Nanobody substitutions against a Rhodococcus antitoxin domain

The target is the antitoxin Xre/MbcA/ParS-like toxin-binding domain-containing protein from Rhodococcus.

Target sequence: MLYPNHPDADLRLKALREKVSLIRLPRGLNWEYPAFQFDIAARAVIPIAAYANVDLKAETDPWGALAWWETPIRIAGAQTPLELLARGQLTTRLVDILTAMRRQAM

Starting nanobody, numbered sequentially along the chain: QVQLVETGGGLVQPGGSLRLSCTASGFTFDNFFLTWYRQAPGKQRELVAVINSGNGASNYTDSVRGRFTISRDNTKNMVYLQMNSLKPEDTAVYYCNVVSSDSWGQGTQVTVSS

The two are predicted to dock like this:
């Protein structure tokens, strides 16, 4: 699920100040930020999503990073990384395993 | 606290085969992924293979795909790595691990040399 052009401006500014890795997608003269990267209640970037996005090079290949988040994982019973994130099952170790197994990551 | 013991390494000629074994004790029921890593001299430890303990599904890095097979025996708390068509670049210390563990065993040395 994508947020429209207007993610919480405070969240965007906080992420830029903290230099966290975010997927952003161009839309006309604006940017869209996929919503799964944020904990809106906590007004923060989700730490494990930022961790994964560094390895995925989300800043330079945002479409490739998004594809990874949406691709079913055979060893996880066809769950996507997004589904694992939503269920609270995504850890740094699991991210490292899943990104290392990415055959065409770049 | 997980205890990991790797065995089965040795010296083998290129094209040969070895089977590594790993005994895991203290394994928790919530661990779903069992792994093999390797570390060559002067290099960082790298992932080789992963298996889901529940459904048996596995995956491999490209450098070993088609040559190595990870498997497990839950009744014996064992993880295995069958290594075929070995190449000199497979020379490394091999380690098993479970996803929830930050501790490592001693590893087992595999040396592929003519």
């Amino acid at each position: 699920m994508l947020y429209p052009n207007h993610p919480d401006a405070d969240l965007r500014l906080k992420a830029l100040r903290e230099k966290v890795s975010l997927i952003r997608l161009p839309r006309g003269l604006n940017w869209e930020y996929p919503a799964f990267q944020f904990d809106i209640a906590a007004r923060a970037v989700i730490p494990i999503a930022a961790y994964a996005n560094v390895d995925l090079k989300a800043e330079t290949d945002p479409w490739g990073a998004l594809a990874w988040w949406e691709t079913p994982i055979r060893i996880a019973g066809a769950q996507t990384p997004l589904e694992l994130l939503a269920r609270g099952q995504l850890t740094t170790r699991l991210v490292d395993i899943l990104t290392a197994m990415r055959r065409q990551a770049m | 606290q997980v205890q990991l013991v790797e065995t089965g390494g040795g010296l083998v000629q290129p094209g040969g085969s070895l089977r590594l074994s790993c005994t895991a004790s203290g394994f928790t029921f919530d661990n779903f992924f069992l792994t093999w890593y390797r570390q060559a001299p002067g290099k960082q430890r790298e992932l080789v293979a992963v298996i889901n303990s529940g459904n048996g599904a596995s995956n491999y890095t490209d450098s070993v795909r088609g040559r190595f097979t990870i498997s497990r025996d839950n009744t014996k708390n064992m993880v295995y790595l069958q290594m075929n068509s070995l190449k000199p670049e497979d020379t490394a210390v091999y380690y098993c691990n479970v996803v929830s563990s930050d501790s490592w065993g001693q590893g087992t040395q595999v040396t592929v040399s003519s």

All structures and outcomes here are computed predictions that have not been checked by measurement.

If F33G/D102E is introduced into the starting binder, binding is predicted to weaken sharply, and the model cannot place the variant reliably. In CDR1, F33 rests against the target's I75, A76 and L94, while D102 in CDR3 forms a salt bridge with target R93. Glutamate keeps the charge but glycine removes the whole ring, so lost hydrophobic contact is the likelier cause.

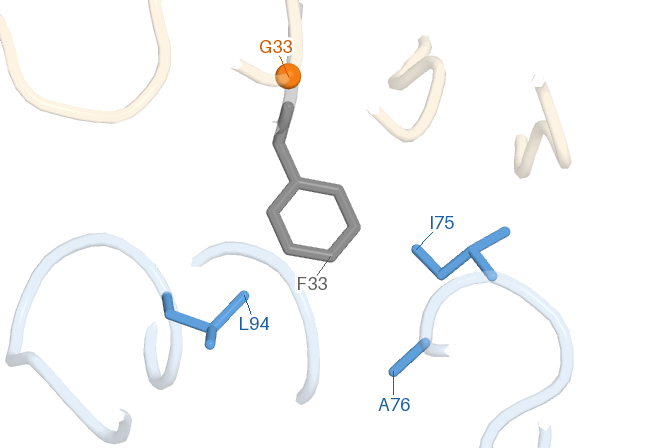
F33G overlaid on the earlier pose beside I75, A76 and L94, with the old side chain gray, the new one orange and target residues blue. Only one of the repeated predictions is pictured each time, with dashes for its possible hydrogen bonds; the text goes by what most predictions agree on, which may be fewer bonds.

Judged against the current lead, still the starting design, the F33Y/S58G variant's predicted hold is far looser, with no dependable pose. Tyrosine keeps the ring and adds a hydroxyl. S58 in CDR2 hydrogen-bonds to target R74 through the backbone, and glycine might make that stretch too flexible, but the two effects cannot be separated.

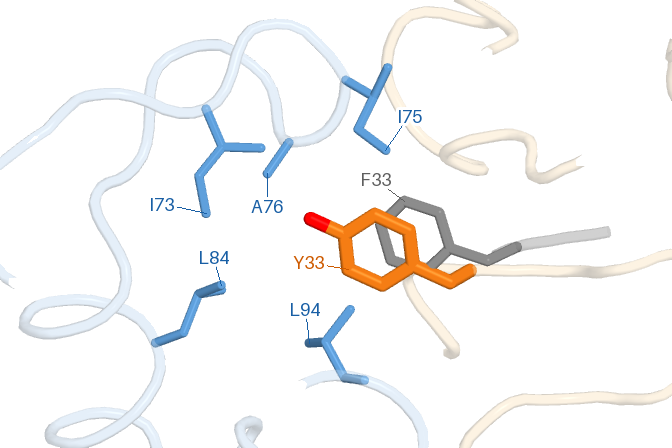
F33Y near target I75, A76 and L94.

For N55S/A57G, the model expects binding to fall, and the placement becomes uncertain. In CDR2, N55 only grazes target R74, I75 and G77, whereas A57 sits against I75. Losing alanine's methyl group may remove a useful contact, though N55S could also contribute.

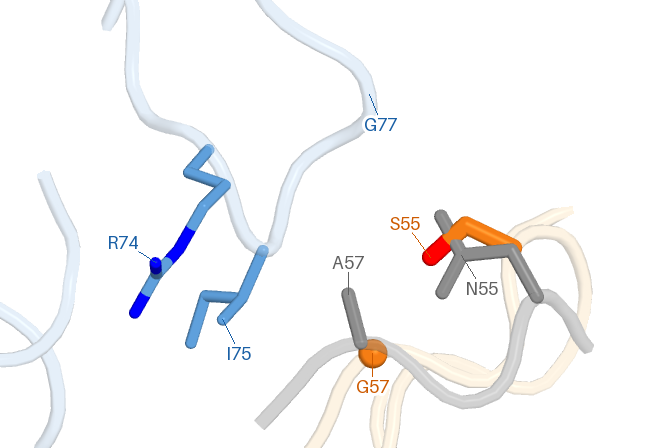
N55S/A57G near target R74, I75 and G77.

According to the prediction, S101E makes the binder no better or worse at holding the target. This CDR3 position keeps its backbone hydrogen bond to target R93, which may explain the tolerance. Binder N59, N97 and V99 gain contacts with target Q104, R93 and I97 respectively, without net benefit, and the lead stands.

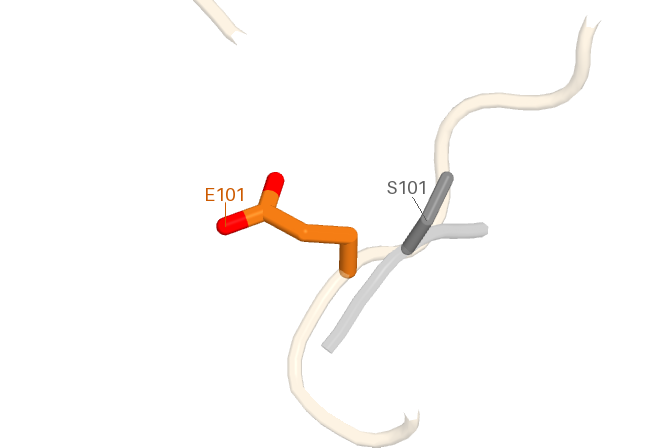
S101E, with no target residue close enough to be drawn.

What T35F/N97S produces is much weaker predicted binding and no settled pose. T35 in CDR1 lies against target I97, and N97 in CDR3 brushes target R93. A phenyl ring may not fit in threonine's space, although the serine's share is unknown.

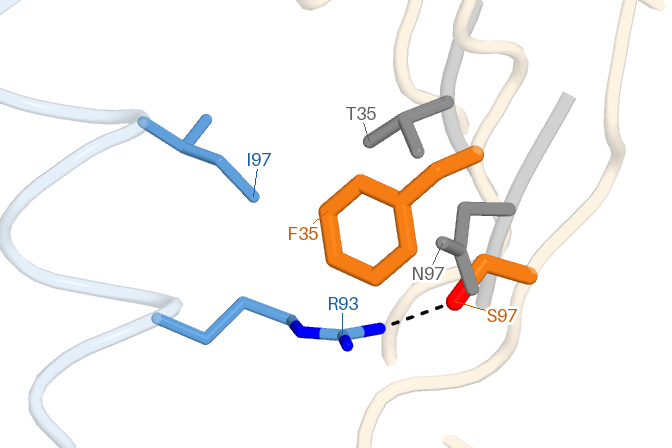
T35F/N97S near target R93 and I97.

If S58D/S101G is introduced, binding is expected to stay about the same, so neither substitution is kept. The binder retains its backbone hydrogen bonds from position 58 to target R74 and from 101 to target R93. Such bonds can survive a change of side chain, and the new aspartate forms no salt bridge with R74.

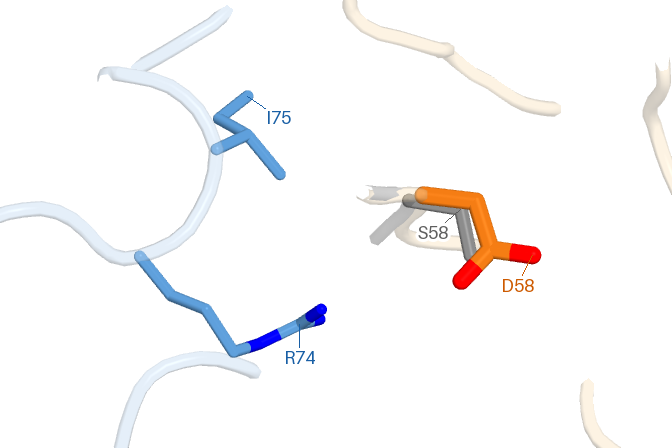
S58D near target R74 and I75.

Compared with the current lead, the F33I/V99Y variant's modelled hold is far looser, and its position is unresolved. The flat ring against target I75, A76 and L94 becomes a branched chain, while V99 in CDR3, which touches target R93, becomes much larger. Both stay largely hydrophobic, so shape may be the problem.

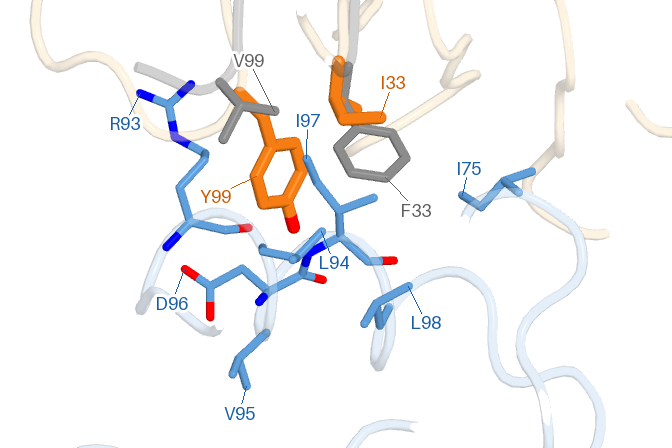
F33I/V99Y overlaid on the earlier pose near target I75, R93, L94 and I97.

For A57D, the model expects binding to hold steady, and the lead is unchanged. Aspartate meets target I75 just as alanine does. The contact may depend mainly on the first side-chain carbon, which both share.

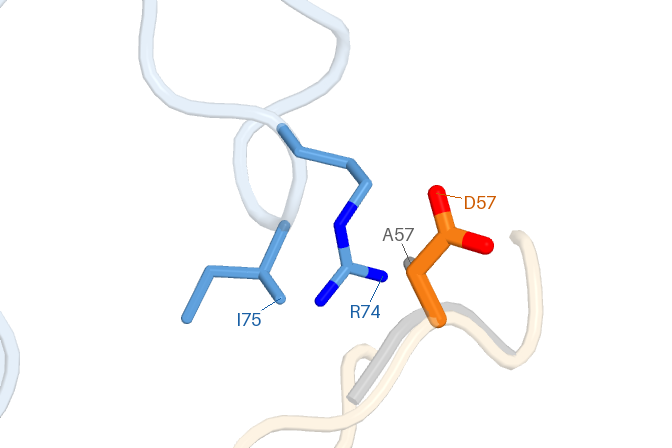
A57D near target R74 and I75.

According to the prediction, N52S/S101N makes the binder much worse at holding the target, leaving no credible pose. N52 in CDR2 hydrogen-bonds to the backbone of target I75, and serine may be too short to reach it. Since binder position 101 has accepted glutamate and glycine, N52S is the stronger suspect.

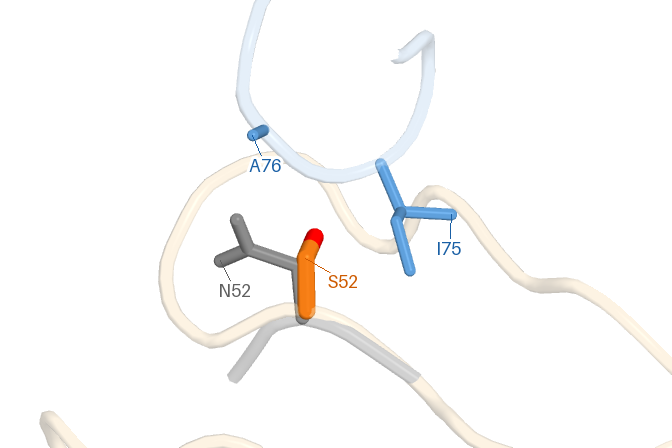
N52S overlaid on the earlier pose near target I75 and A76.

What N55I/S101T produces is tighter predicted binding, and this variant becomes the current lead. I55 lightly touches target R74, I75 and G77, as asparagine does, and now A76 too. T101 keeps the backbone bond to target R93, and binder V99 gains contact with target I97. Extra hydrophobic contact may help, but these small shifts do not show which substitution matters.

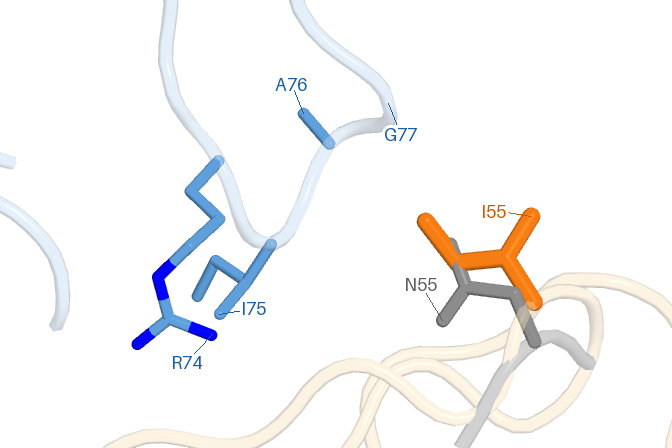
N55I near target R74, I75, A76 and G77.

If N52V/I55V is introduced into this lead, predicted binding weakens greatly and the pose becomes unreliable. Valine at 52 has no polar side-chain group to bond with the backbone of target I75. That probably outweighs shortening binder I55, which only skims the same loop.

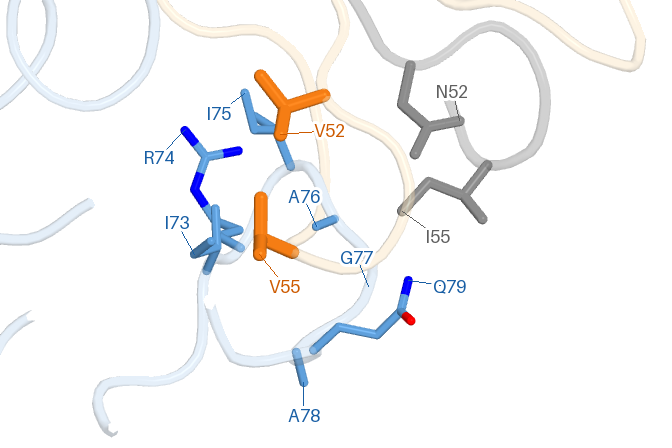
N52V/I55V overlaid on the earlier pose along target R74 to G77.

Judged against the current lead, the N52I/V99Q variant's computed hold is far looser, with no trustworthy placement. Isoleucine also cannot make the side-chain bond to target I75. Glutamine meanwhile puts a polar amide where binder V99 meets target R93, L94 and I97, so either substitution could hurt.

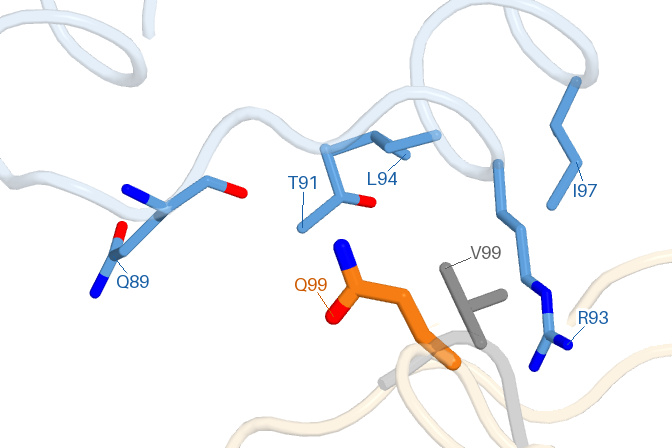
V99Q overlaid on the earlier pose near target R93, L94 and I97.

For S58Y/V99W, the model expects binding to fall steeply and finds no convincing arrangement. Large rings replace both the serine whose backbone bonds to target R74 and the valine against target R93, L94 and I97. Crowding is possible at either site, and this pair does not reveal which.

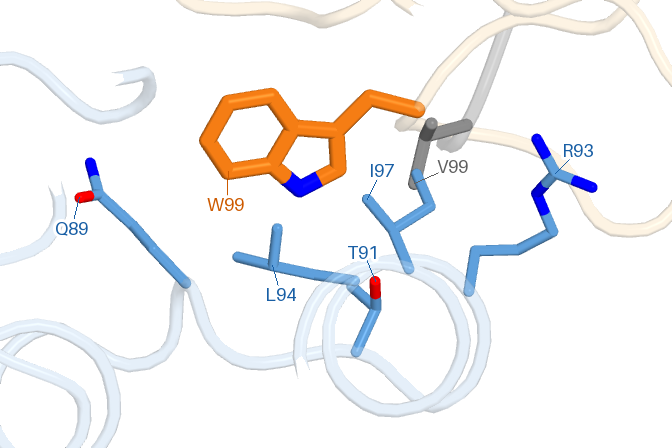
V99W near target R93, L94 and I97.

According to the prediction, F33K makes the binder much worse at holding the target, with no well-defined pose. This single substitution isolates position 33. A flexible, charged lysine probably suits the nonpolar patch of target I75, A76 and L94 far less than a ring does.

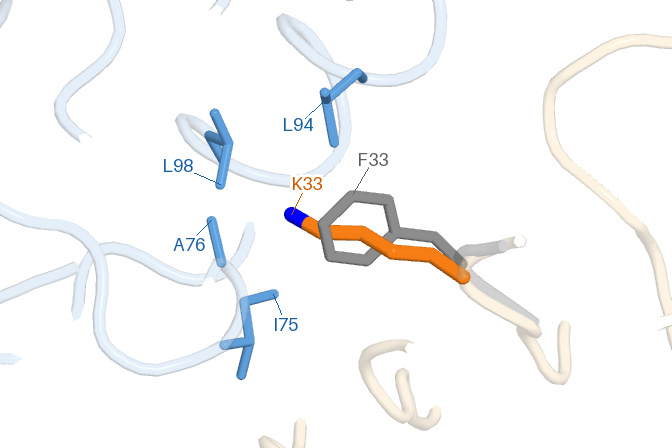
F33K overlaid on the earlier pose near target I75, A76 and L94.

What F33Y/V99W produces is tighter predicted binding, and it becomes the current lead. Y33 keeps target I75 and L94, trades A76 for I97 and adds a backbone hydrogen bond with R93. W99 exchanges valine's packing for another backbone bond with R93. Binder T35 gains contact with target I97, and framework L47 meets target A100 and makes a backbone bond with Q104. The binder loses its S58 bond to R74, its T101 bond to R93 and the D102 salt bridge.

Each of these substitutions appears in an earlier losing pair with a change at binder position 58. Those partners may be responsible, or the two rings may need each other to settle into this rearranged interface.

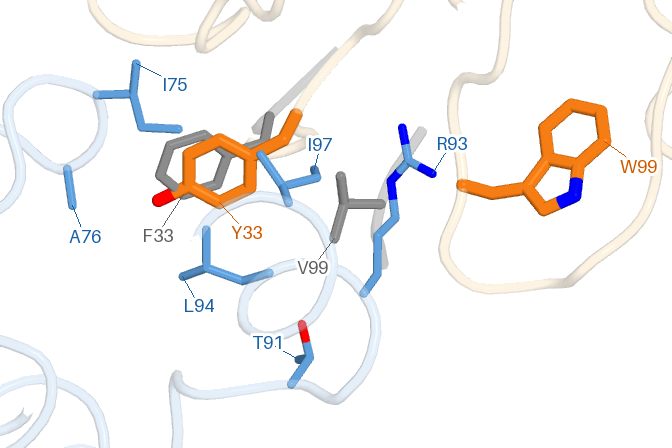
F33Y/V99W near target I75, R93, L94 and I97.

If A57I/N97P is introduced, binding is expected to weaken sharply, and the model no longer settles on a pose. In the current lead, binder N97 bonds to target R93 through both backbone and side chain. Proline removes the side-chain amide and backbone NH and may distort the base of CDR3. Isoleucine at 57 could also crowd target I75.

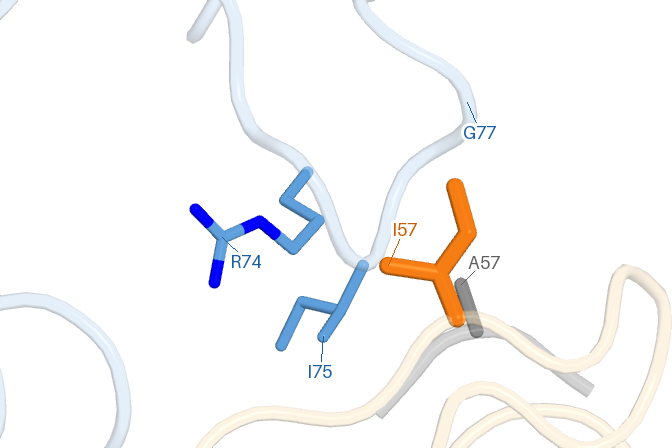
A57I overlaid on the earlier pose near target R74, I75 and G77.

Judged against the current lead, the S58T variant's predicted hold is firmer, and the substitution is kept. Threonine, like the serine it replaces, only grazes target R74 and I75, so its own contacts do not explain the gain. Binder L47, N59 and T61 now gather around target M106, while L47 leaves M101. The added methyl group may subtly reposition this side of the binder.

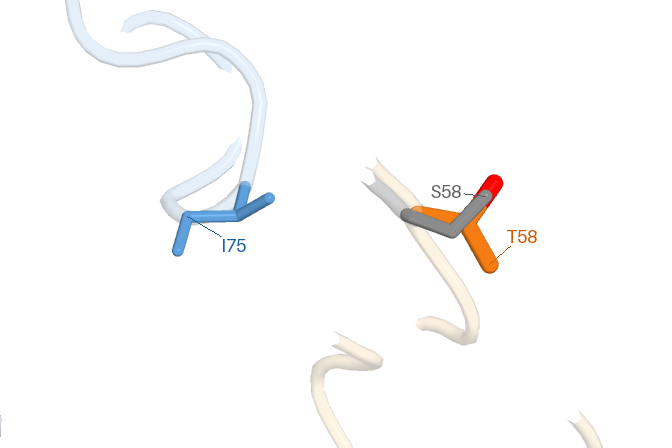
S58T near target I75.

The best design overall carries F33Y/N55I/S58T/V99W/S101T. It is predicted to bind far better than the start, with moderate confidence in the modelled interface.

Final sequence: QVQLVETGGGLVQPGGSLRLSCTASGFTFDNFYLTWYRQAPGKQRELVAVINSGIGATNYTDSVRGRFTISRDNTKNMVYLQMNSLKPEDTAVYYCNVWSTDSWGQGTQVTVSS

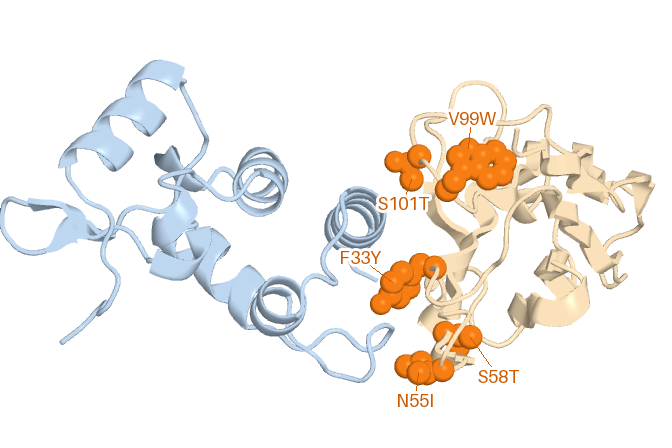
The final complex, with the target pale blue, the binder pale orange and the substituted side chains as orange spheres.

The predictions favor a binder that covers the target's loop residue I75 and helical L94 and I97. Binder position 33 spans all three in the final model and does best with an aromatic ring, supported by T35 against I97 and by V50 and A57 against I75. Binder N52 appears worth keeping for its bond to the I75 backbone, since every variant replacing it fares badly, although each carries a second substitution.

On the polar side, the final model has binder Y33 and N97 bonding to target R93, and T101 bonding to D96. The salt bridge from binder D102 appears dispensable. Binder L47, N59 and T61 cover the target's end residue M106. The predictions also favor threonine at 58, isoleucine at 55 alongside T101, and tryptophan at 99 alongside Y33.

They argue most directly against lysine at binder position 33. On the weaker evidence of paired substitutions, they also disfavor glycine or isoleucine at 33 and 57, phenylalanine at 35, glycine or tyrosine at 58, and replacing N97. Adding acidic side chains at 57, 58 or 101 brings no predicted gain.